Designing a minibinder for an SCO family protein, swap by swap

The target is an SCO family protein from an Actinomycetes bacterium.

Target sequence: MPDFSLRNYDGRLVRSSDLRGRVTVLTFLDSQCRESCPVIAWTVARVVESLTPTERRGVRAVAISTDPTEDTRVSVRRFLARNRALGKLQYLGGGQPERALRRVWKSFLVLSSLESGQDTLHSAPVRIYERSGTWVATLHAGADLTPANLAHDIRVVLEQG

Starting binder: MMTKQEQKKDLVERAEATTDLEEFEKLLDQFFAVAEQVDDDSEQLIDNFPRLFETQERLLDAQ

Predicted complex (target, then binder):
């Protein structure tokens, strides 16, 4: 997992180092997106809610903004609440300088895709990073991203370390 | 008796038809409760969520 330091929509600072030792469910969202982003937020939140207390302590769900200019505290909170994801998914980078987000997007190897405008309805990714920070799985909204598949993959990764 | 898939379709249609925001929000919560019970619906969720959230915005704007 690339190094980053970004603010959650509630103002708290979140560093990539804070995620080490936990399984991270990571995605890229825009609060104005009406197709894949709502499905991602809802699905991730349902899975986080389904985890046992022990499992939940070992898992973090994180979205990184793809539109830091339009993502405000208000728009992000509204987006999360509408998708029943408030408090279940951290949402980082809204209102922060776009050049800082572009460095993060580049480090995650998503800058090229974002600049090309490849916002396809059926291929939005959700990544799973193991406790070491290694990227080990990807699920796609409109394809294999379902609550059951995501919960299964999280549990497998929790067991592997 | 309606299947889970038929229940979701019915809930979406009823949510789109109501003009009452409070009734819409109850139907939306019922839809989410049914959707949690169905395990392979990512494509159907992609189709349903825009309809539900566009309806919600129209009802909020009408307040």
């Amino acid at each position: 997992m690339p190094d980053f330091s970004l603010r959650n929509y509630d103002g708290r600072l979140v560093r990539s180092s804070d995620l080490r030792g936990r399984v991270t469910v990571l995605t890229f969202l825009d609060s104005q997106c009406r197709e894949s982003c709502p499905v991602i937020a809802w699905t991730v939140a349902r899975v986080v809610e389904s985890l046992t207390p022990t499992e939940r302590r070992g898992v973090r769900a994180v979205a990184i903004s793809t539109d830091p200019t339009e993502d405000t505290r208000v728009s992000v909170r509204r987006f999360l609440a509408r998708n029943r994801a408030l408090g279940k998914l951290q949402y980082l980078g809204g209102g922060q300088p776009e050049r800082a987000l572009r460095r993060v997007w580049k480090s995650f190897l998503v800058l090229s895709s974002l600049e090309s405008g490849q916002d396809t309805l059926h291929s939005a990714p959700v990544r799973i990073y193991e406790r070491s920070g290694t990227w080990v799985a990807t699920l796609h909204a409109g394809a294999d991203l379902t609550p059951a598949n995501l919960a299964h993959d999280i549990r497998v990764v929790l067991e592997q370390g | 008796m309606m299947t889970k898939q038929e229940q979701k379709k019915d809930l979406v249609e009823r949510a789109e038809a109501t003009t009452d925001l409070e009734e819409f929000e109850k139907l939306l919560d019922q839809f989410f409760a049914v959707a949690e019970q169905v395990d392979d619906d990512s494509e159907q969720l992609i189709d349903n969520f825009p309809r539900l959230f566009e309806t919600q915005e129209r009802l909020l704007d009408a307040q």

Every structure and outcome here comes from comparing computer predictions, and none is measured.

Q: The starting binder has no reliable placement on the target, so F32, in its second helix, has no known partners. True or false: F32W is predicted to cost some binding.

A: True, predicted binding drops. The variant has no reliable placement either, so contacts cannot explain why. The starting binder remains the working design.

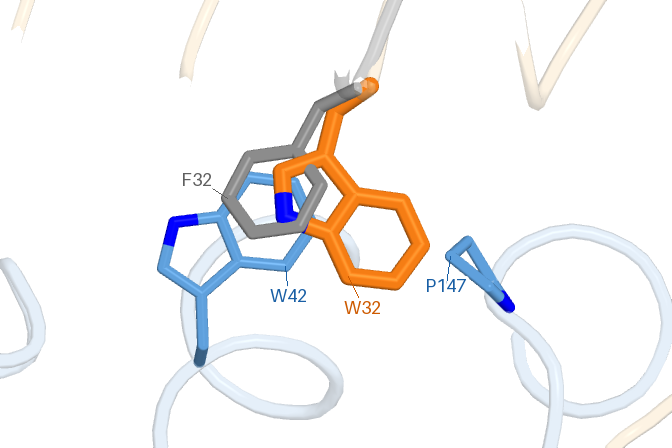
F32W near target W42 and P147, with the old binder laid onto the new pose; old side chains are gray, new ones orange and target residues blue. Each close-up shows one of several predicted models, with close polar atoms joined by dashes; the text counts only contacts that most of the models share.

Q: Binder P50, in the third helix, also has no known partners. In short, what is the expected effect of P50K?

A: It is expected to enhance binding. The binder now settles into a definite position, with K50 forming a salt bridge to target E35. Proline tends to disrupt helices, so the swap may both steady the helix and supply a useful charge. P50K joins the working design.

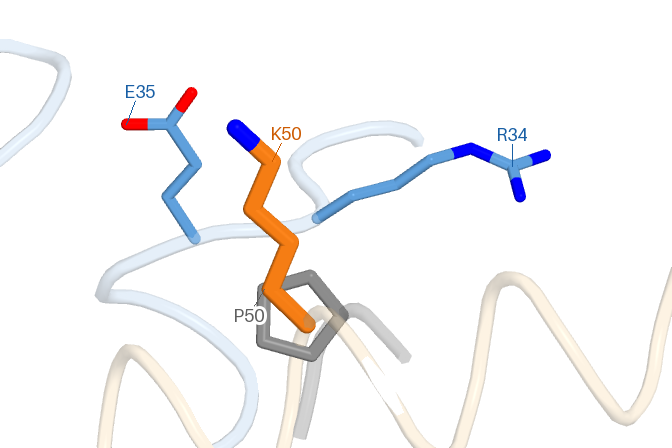
P50K with target R34 and E35.

Q: Binder E43, early in the third helix, only grazes target G142. Would E43L count as affinity-maturing in the prediction?

A: No, predicted affinity falls sharply, and the binder loses its clear placement. So faint a contact does not explain this, though a largely exposed site may suit a charged residue better than an oily one. E43 stays.

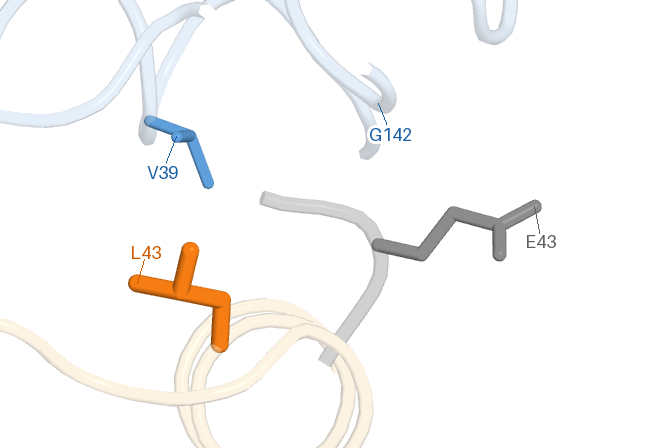
E43L laid onto the earlier design's pose, with target V39 and G142.

Q: Binder F32 rests against target W42 and R84, while binder E57, in the third helix, forms salt bridges with target R34 and R82. True or false: F32Q+E57Y is predicted to weaken binding.

A: True, by a wide margin, and no dependable pose remains. An aromatic ring and a negative charge disappear together, so this trial cannot assign the blame. Neither swap is kept.

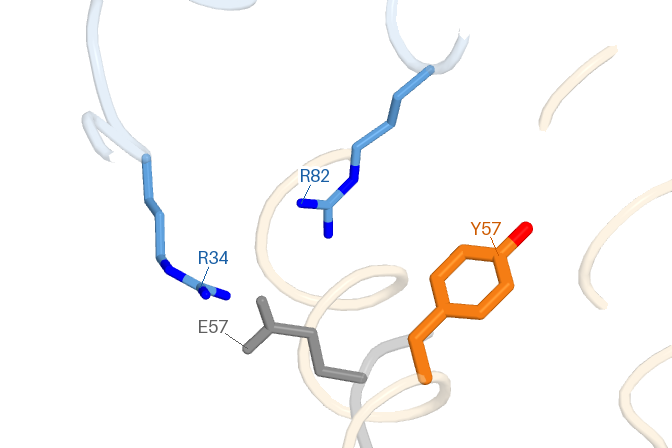
E57Y from the paired swap, laid onto the earlier design's pose, with target R34 and R82.

Q: Binder I46, in the third helix, sits against target E35, S36, V39 and A141. What should we expect from I46F?

A: Essentially no effect on predicted binding. The ring keeps E35, S36 and V39 and trades A141 for G142, while binder S42 gains a hydrogen bond to the target's A143 backbone and touches its D144. The site seems to accept a larger hydrophobic residue, but the working design keeps I46.

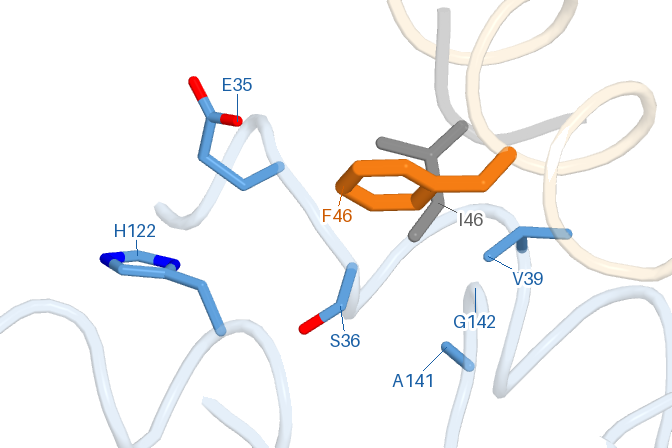
I46F with target E35, S36, V39, H122, A141 and G142.

Q: Binder E57 lies along target R34 and pairs with both R34 and R82. Would E57W alone mature the modelled affinity?

A: No, modelled affinity erodes badly, and the binder's position becomes uncertain. Tryptophan can stack on arginine, but here a bulky neutral ring is probably a poor replacement for a negative charge. The swap is dropped.

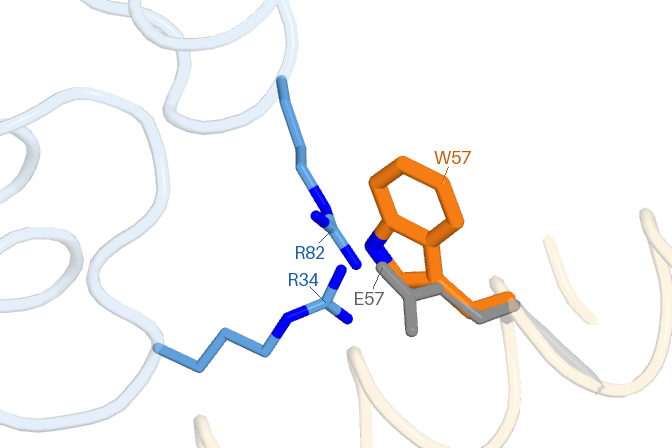
E57W laid onto the earlier design's pose, with target R34 and R82.

Q: Binder F53, in the third helix, contacts target P38, R82 and N83, and its backbone hydrogen-bonds to R82. True or false: F53V costs predicted binding.

A: True, and the loss is large, leaving no trustworthy pose. Valine may be too short to reach these neighbors, and its branching close to the backbone is unfavorable in a helix. F53 stays.

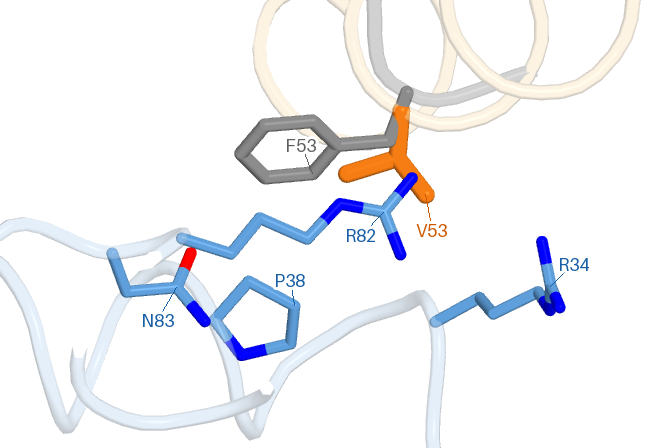
F53V laid onto the earlier design's pose, with target R34, P38, R82 and N83.

Q: Binder D41, in the loop between the second and third helices, makes no lasting contact with the target. What is D41S expected to do?

A: It is expected to enhance binding, although S41 has no steady partner either. Nearby, binder D39 gains a hydrogen bond to the target's A148 backbone, binder S42 shifts from target G142 to A141, and binder I46 lets go of A141. Removing a charge from this acidic loop may let it settle differently. D41S is carried forward.

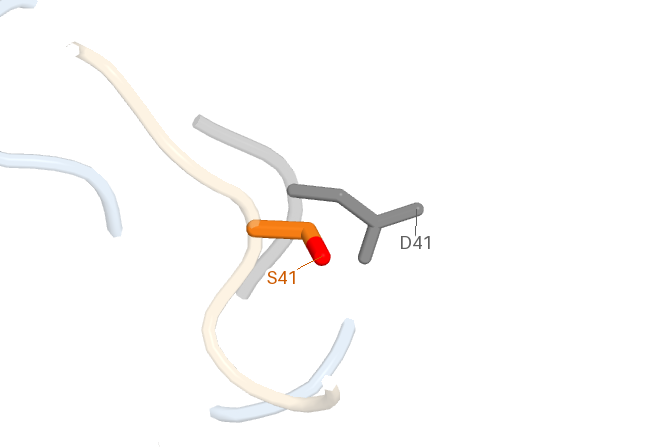
D41S, with no target residue close enough to be drawn.

Q: In the binder's third helix, N48 has no steady partner and F53 now leans on target R82 and N83. Would N48E+F53Q be predicted to mature affinity?

A: Yes, predicted affinity rises. E48 has no steady partner, and Q53 keeps only R82. Elsewhere, binder E25 and L28 engage target R84, by salt bridge and packing respectively, and binder S41 bonds backbone to backbone with target G142. Binder S42 and L45 release target A141 and W42. The binder seems to reseat itself, and neither swap can be credited alone. Both enter the working design.

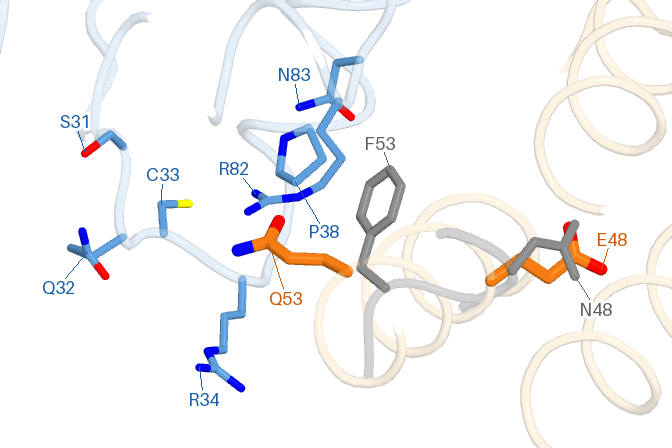
N48E+F53Q with target S31, Q32, C33, R34, P38, R82 and N83.

Q: Binder F49, in the third helix, nestles against target P38, V39 and W42. True or false: F49Y is predicted to give up some binding.

A: True, a great deal, and the pose is no longer reliable. Tyrosine adds only a hydroxyl, but this hydrophobic patch probably offers it neither room nor a hydrogen-bond partner. F49 stays.

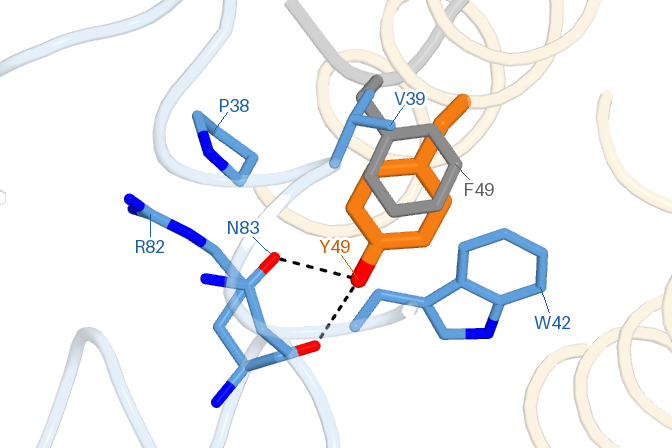
F49Y with target P38, V39, W42, R82 and N83.

Q: Binder L60, near the end of the third helix, just brushes target R78. What is the expected effect of L60F?

A: Predicted binding is about the same. The ring lies more fully against R78, while binder D39 loses its hydrogen bond to target T146. Extra packing at this edge seems to buy little, and L60 stays.

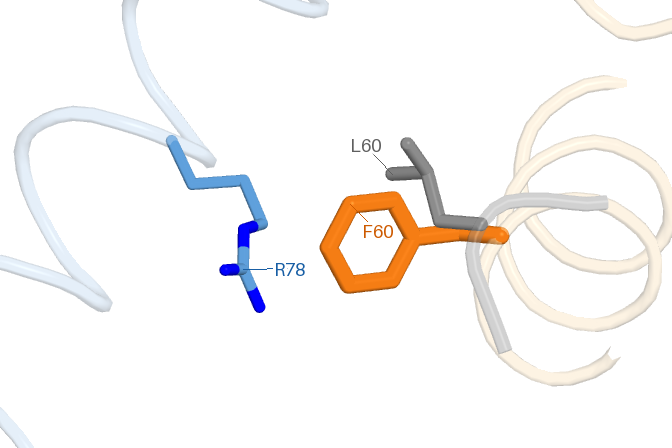
L60F with target R78.

Q: Binder E54, in the third helix, lies against target R34 and forms a salt bridge with it. Does E54D qualify as affinity-maturing in the model?

A: No, modelled affinity stays flat. D54 keeps the salt bridge without the packing, and binder E25 and L28 lose touch with target R84. Either acid apparently serves here, and the working design retains E54.

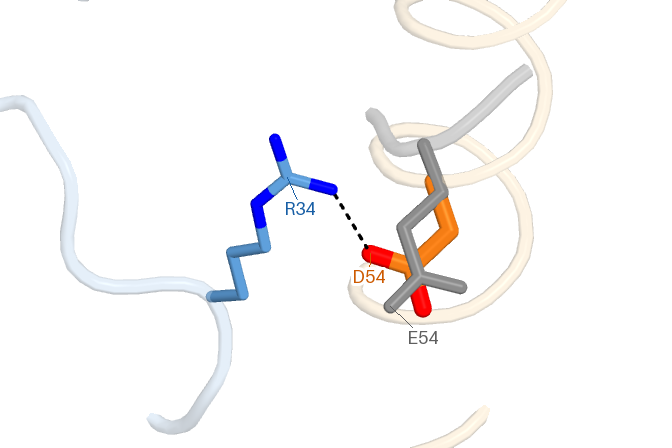
E54D with target R34.

Q: Binder I46 currently touches target E35 and V39. True or false: I46N would lower predicted binding.

A: True, steeply. N46 holds only V39, binder S41 loses its hydrogen bonds to target G142, and binder E25 loses its salt bridge to target R84. A small polar amide probably covers this surface less well than isoleucine or phenylalanine. The swap is set aside.

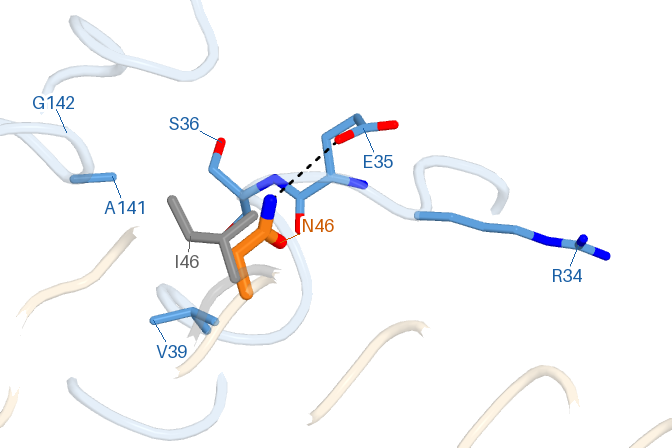
I46N with target R34, E35, S36, V39, A141 and G142.

Q: Binder E57 forms salt bridges with target R34 and R82. Briefly, what is expected of E57D?

A: Stronger predicted binding. D57 keeps both bridges, while binder L28 slips off target R84. The contacts do not explain the gain, though a shorter acid may give up less flexibility when it pairs with the arginines. E57D joins the working design.

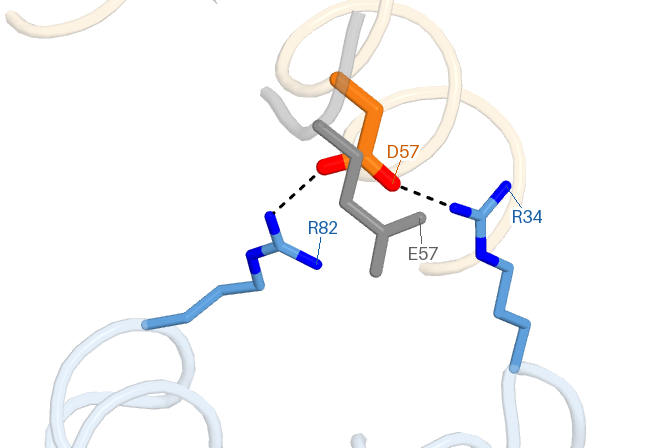
E57D with target R34 and R82.

Q: Binder E36, in the second helix, rests against target W42 and R46. Would E36G mature the predicted affinity?

A: No, predicted affinity declines. G36 hardly reaches W42 and loses R46. Glycine removes the side chain that covered them and may also loosen the helix, so E36 stays.

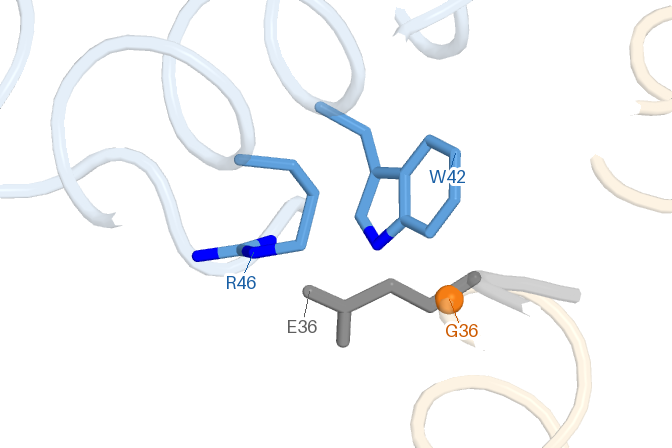
E36G with target W42 and R46.

Q: Binder F32 still lies against target W42 and R84. True or false: F32A would sacrifice predicted binding.

A: True, and heavily. A32 touches R84 but no longer W42, and binder I46 loses target S36. With tryptophan also faring worse in the starting binder, the likely need is for phenylalanine's particular size and shape. F32 stays.

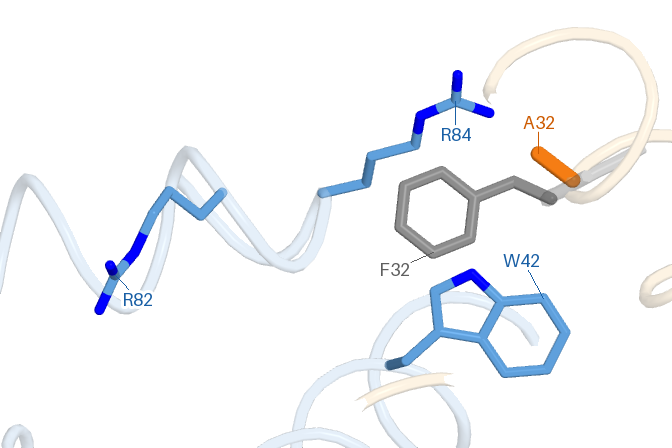
F32A with target W42, R82 and R84.

Q: In the present working design, binder I46 contacts target E35, S36, V39 and A141. What is the expected effect of I46F in this setting?

A: It is expected to enhance binding. F46 gives up E35, keeps the others and adds G142. Binder L28 regains target R84, and binder S41 rests on target G142 while losing its backbone-to-backbone bond there and a hydrogen bond to target A143. This swap was neutral earlier, so the changes adopted since may let the ring fit better. I46F is carried forward.

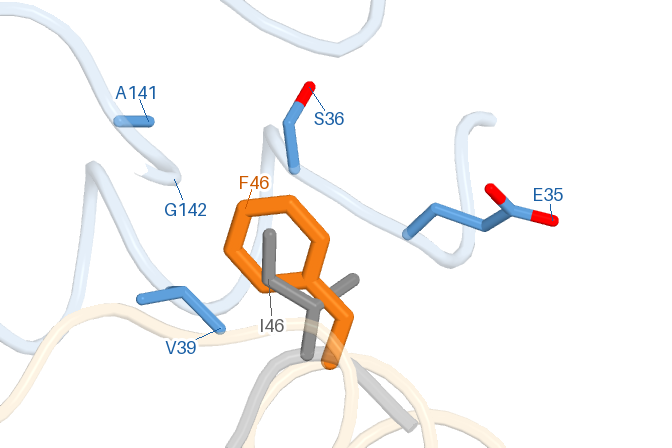
I46F with target E35, S36, V39, A141 and G142.

Q: Binder A35, in the second helix, sits against target W42. Would A35G be an affinity-maturing swap in the prediction?

A: No, predicted affinity drops sharply. G35 scarcely meets W42, and a new salt bridge between binder E36 and target R46 does not compensate. Alanine's methyl group probably both fits against the tryptophan and steadies the helix. A35 stays.

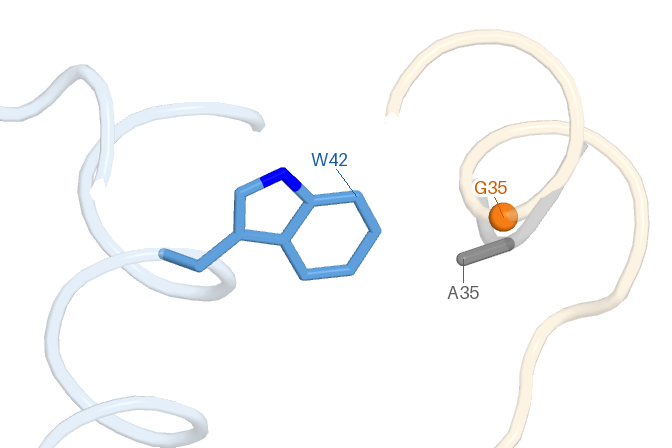
A35G with target W42.

Q: Binder E25, in the second helix, forms a salt bridge with target R84. True or false: E25D is predicted to cost some binding.

A: False, predicted binding is retained at about the same level. D25 makes the same bridge, suggesting that either length of acid can reach this flexible arginine. The working design keeps E25.

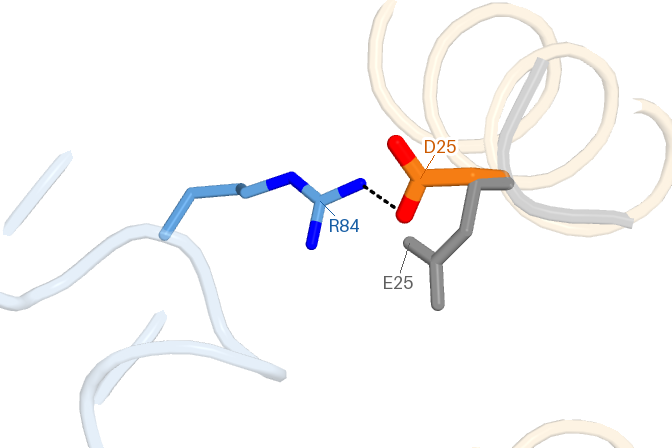
E25D with target R84.

The best design overall carries D41S+I46F+N48E+P50K+F53Q+E57D. Its predicted binding is far better than the starting binder's, and its interface is modelled with confidence.

Final binder: MMTKQEQKKDLVERAEATTDLEEFEKLLDQFFAVAEQVDDSSEQLFDEFKRLQETQDRLLDAQ

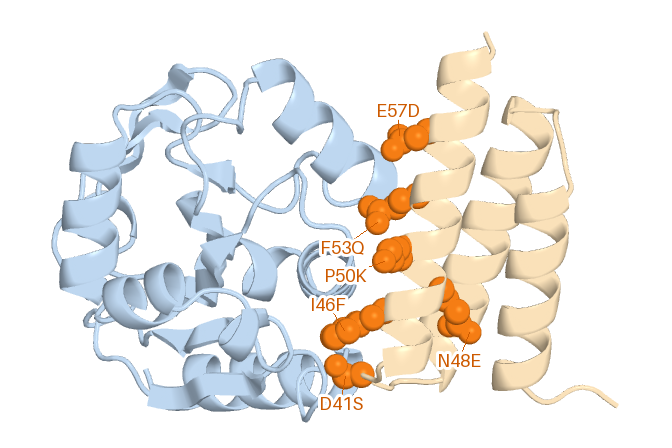
The final complex, with the target pale blue, the binder pale orange and side chains that differ from the start as orange spheres.

The predictions favor a closely fitted hydrophobic center over target P38, V39 and W42. Binder F49 spans that patch, F32 and A35 cover W42 with help from E36, and L45 and F46 meet V39. Phenylalanine is preferred at 32 and 49, and alanine over glycine at 35. Position 46 wants a sizable hydrophobic side chain, with phenylalanine ahead only in the later setting.

Around that center, the predictions favor complementary charges: binder K50 for target E35, an acid at binder 57, preferably aspartate, for target R34 and R82, and binder D29 plus either acid at 25 for target R84. Binder Q53 and Q56 also meet R82, though Q53 was tested only alongside E48. In the binder's loop, serine is favored over aspartate at 41, and S41 and D39 end up hydrogen-bonding to the target backbone at G142, L145 and A148.

The swaps to avoid, by these predictions, are glycine at binder 35 or 36, alanine or tryptophan at 32, leucine at 43, asparagine at 46, tyrosine at 49, proline at 50, valine at 53 and a bulky neutral ring in place of the acid at 57.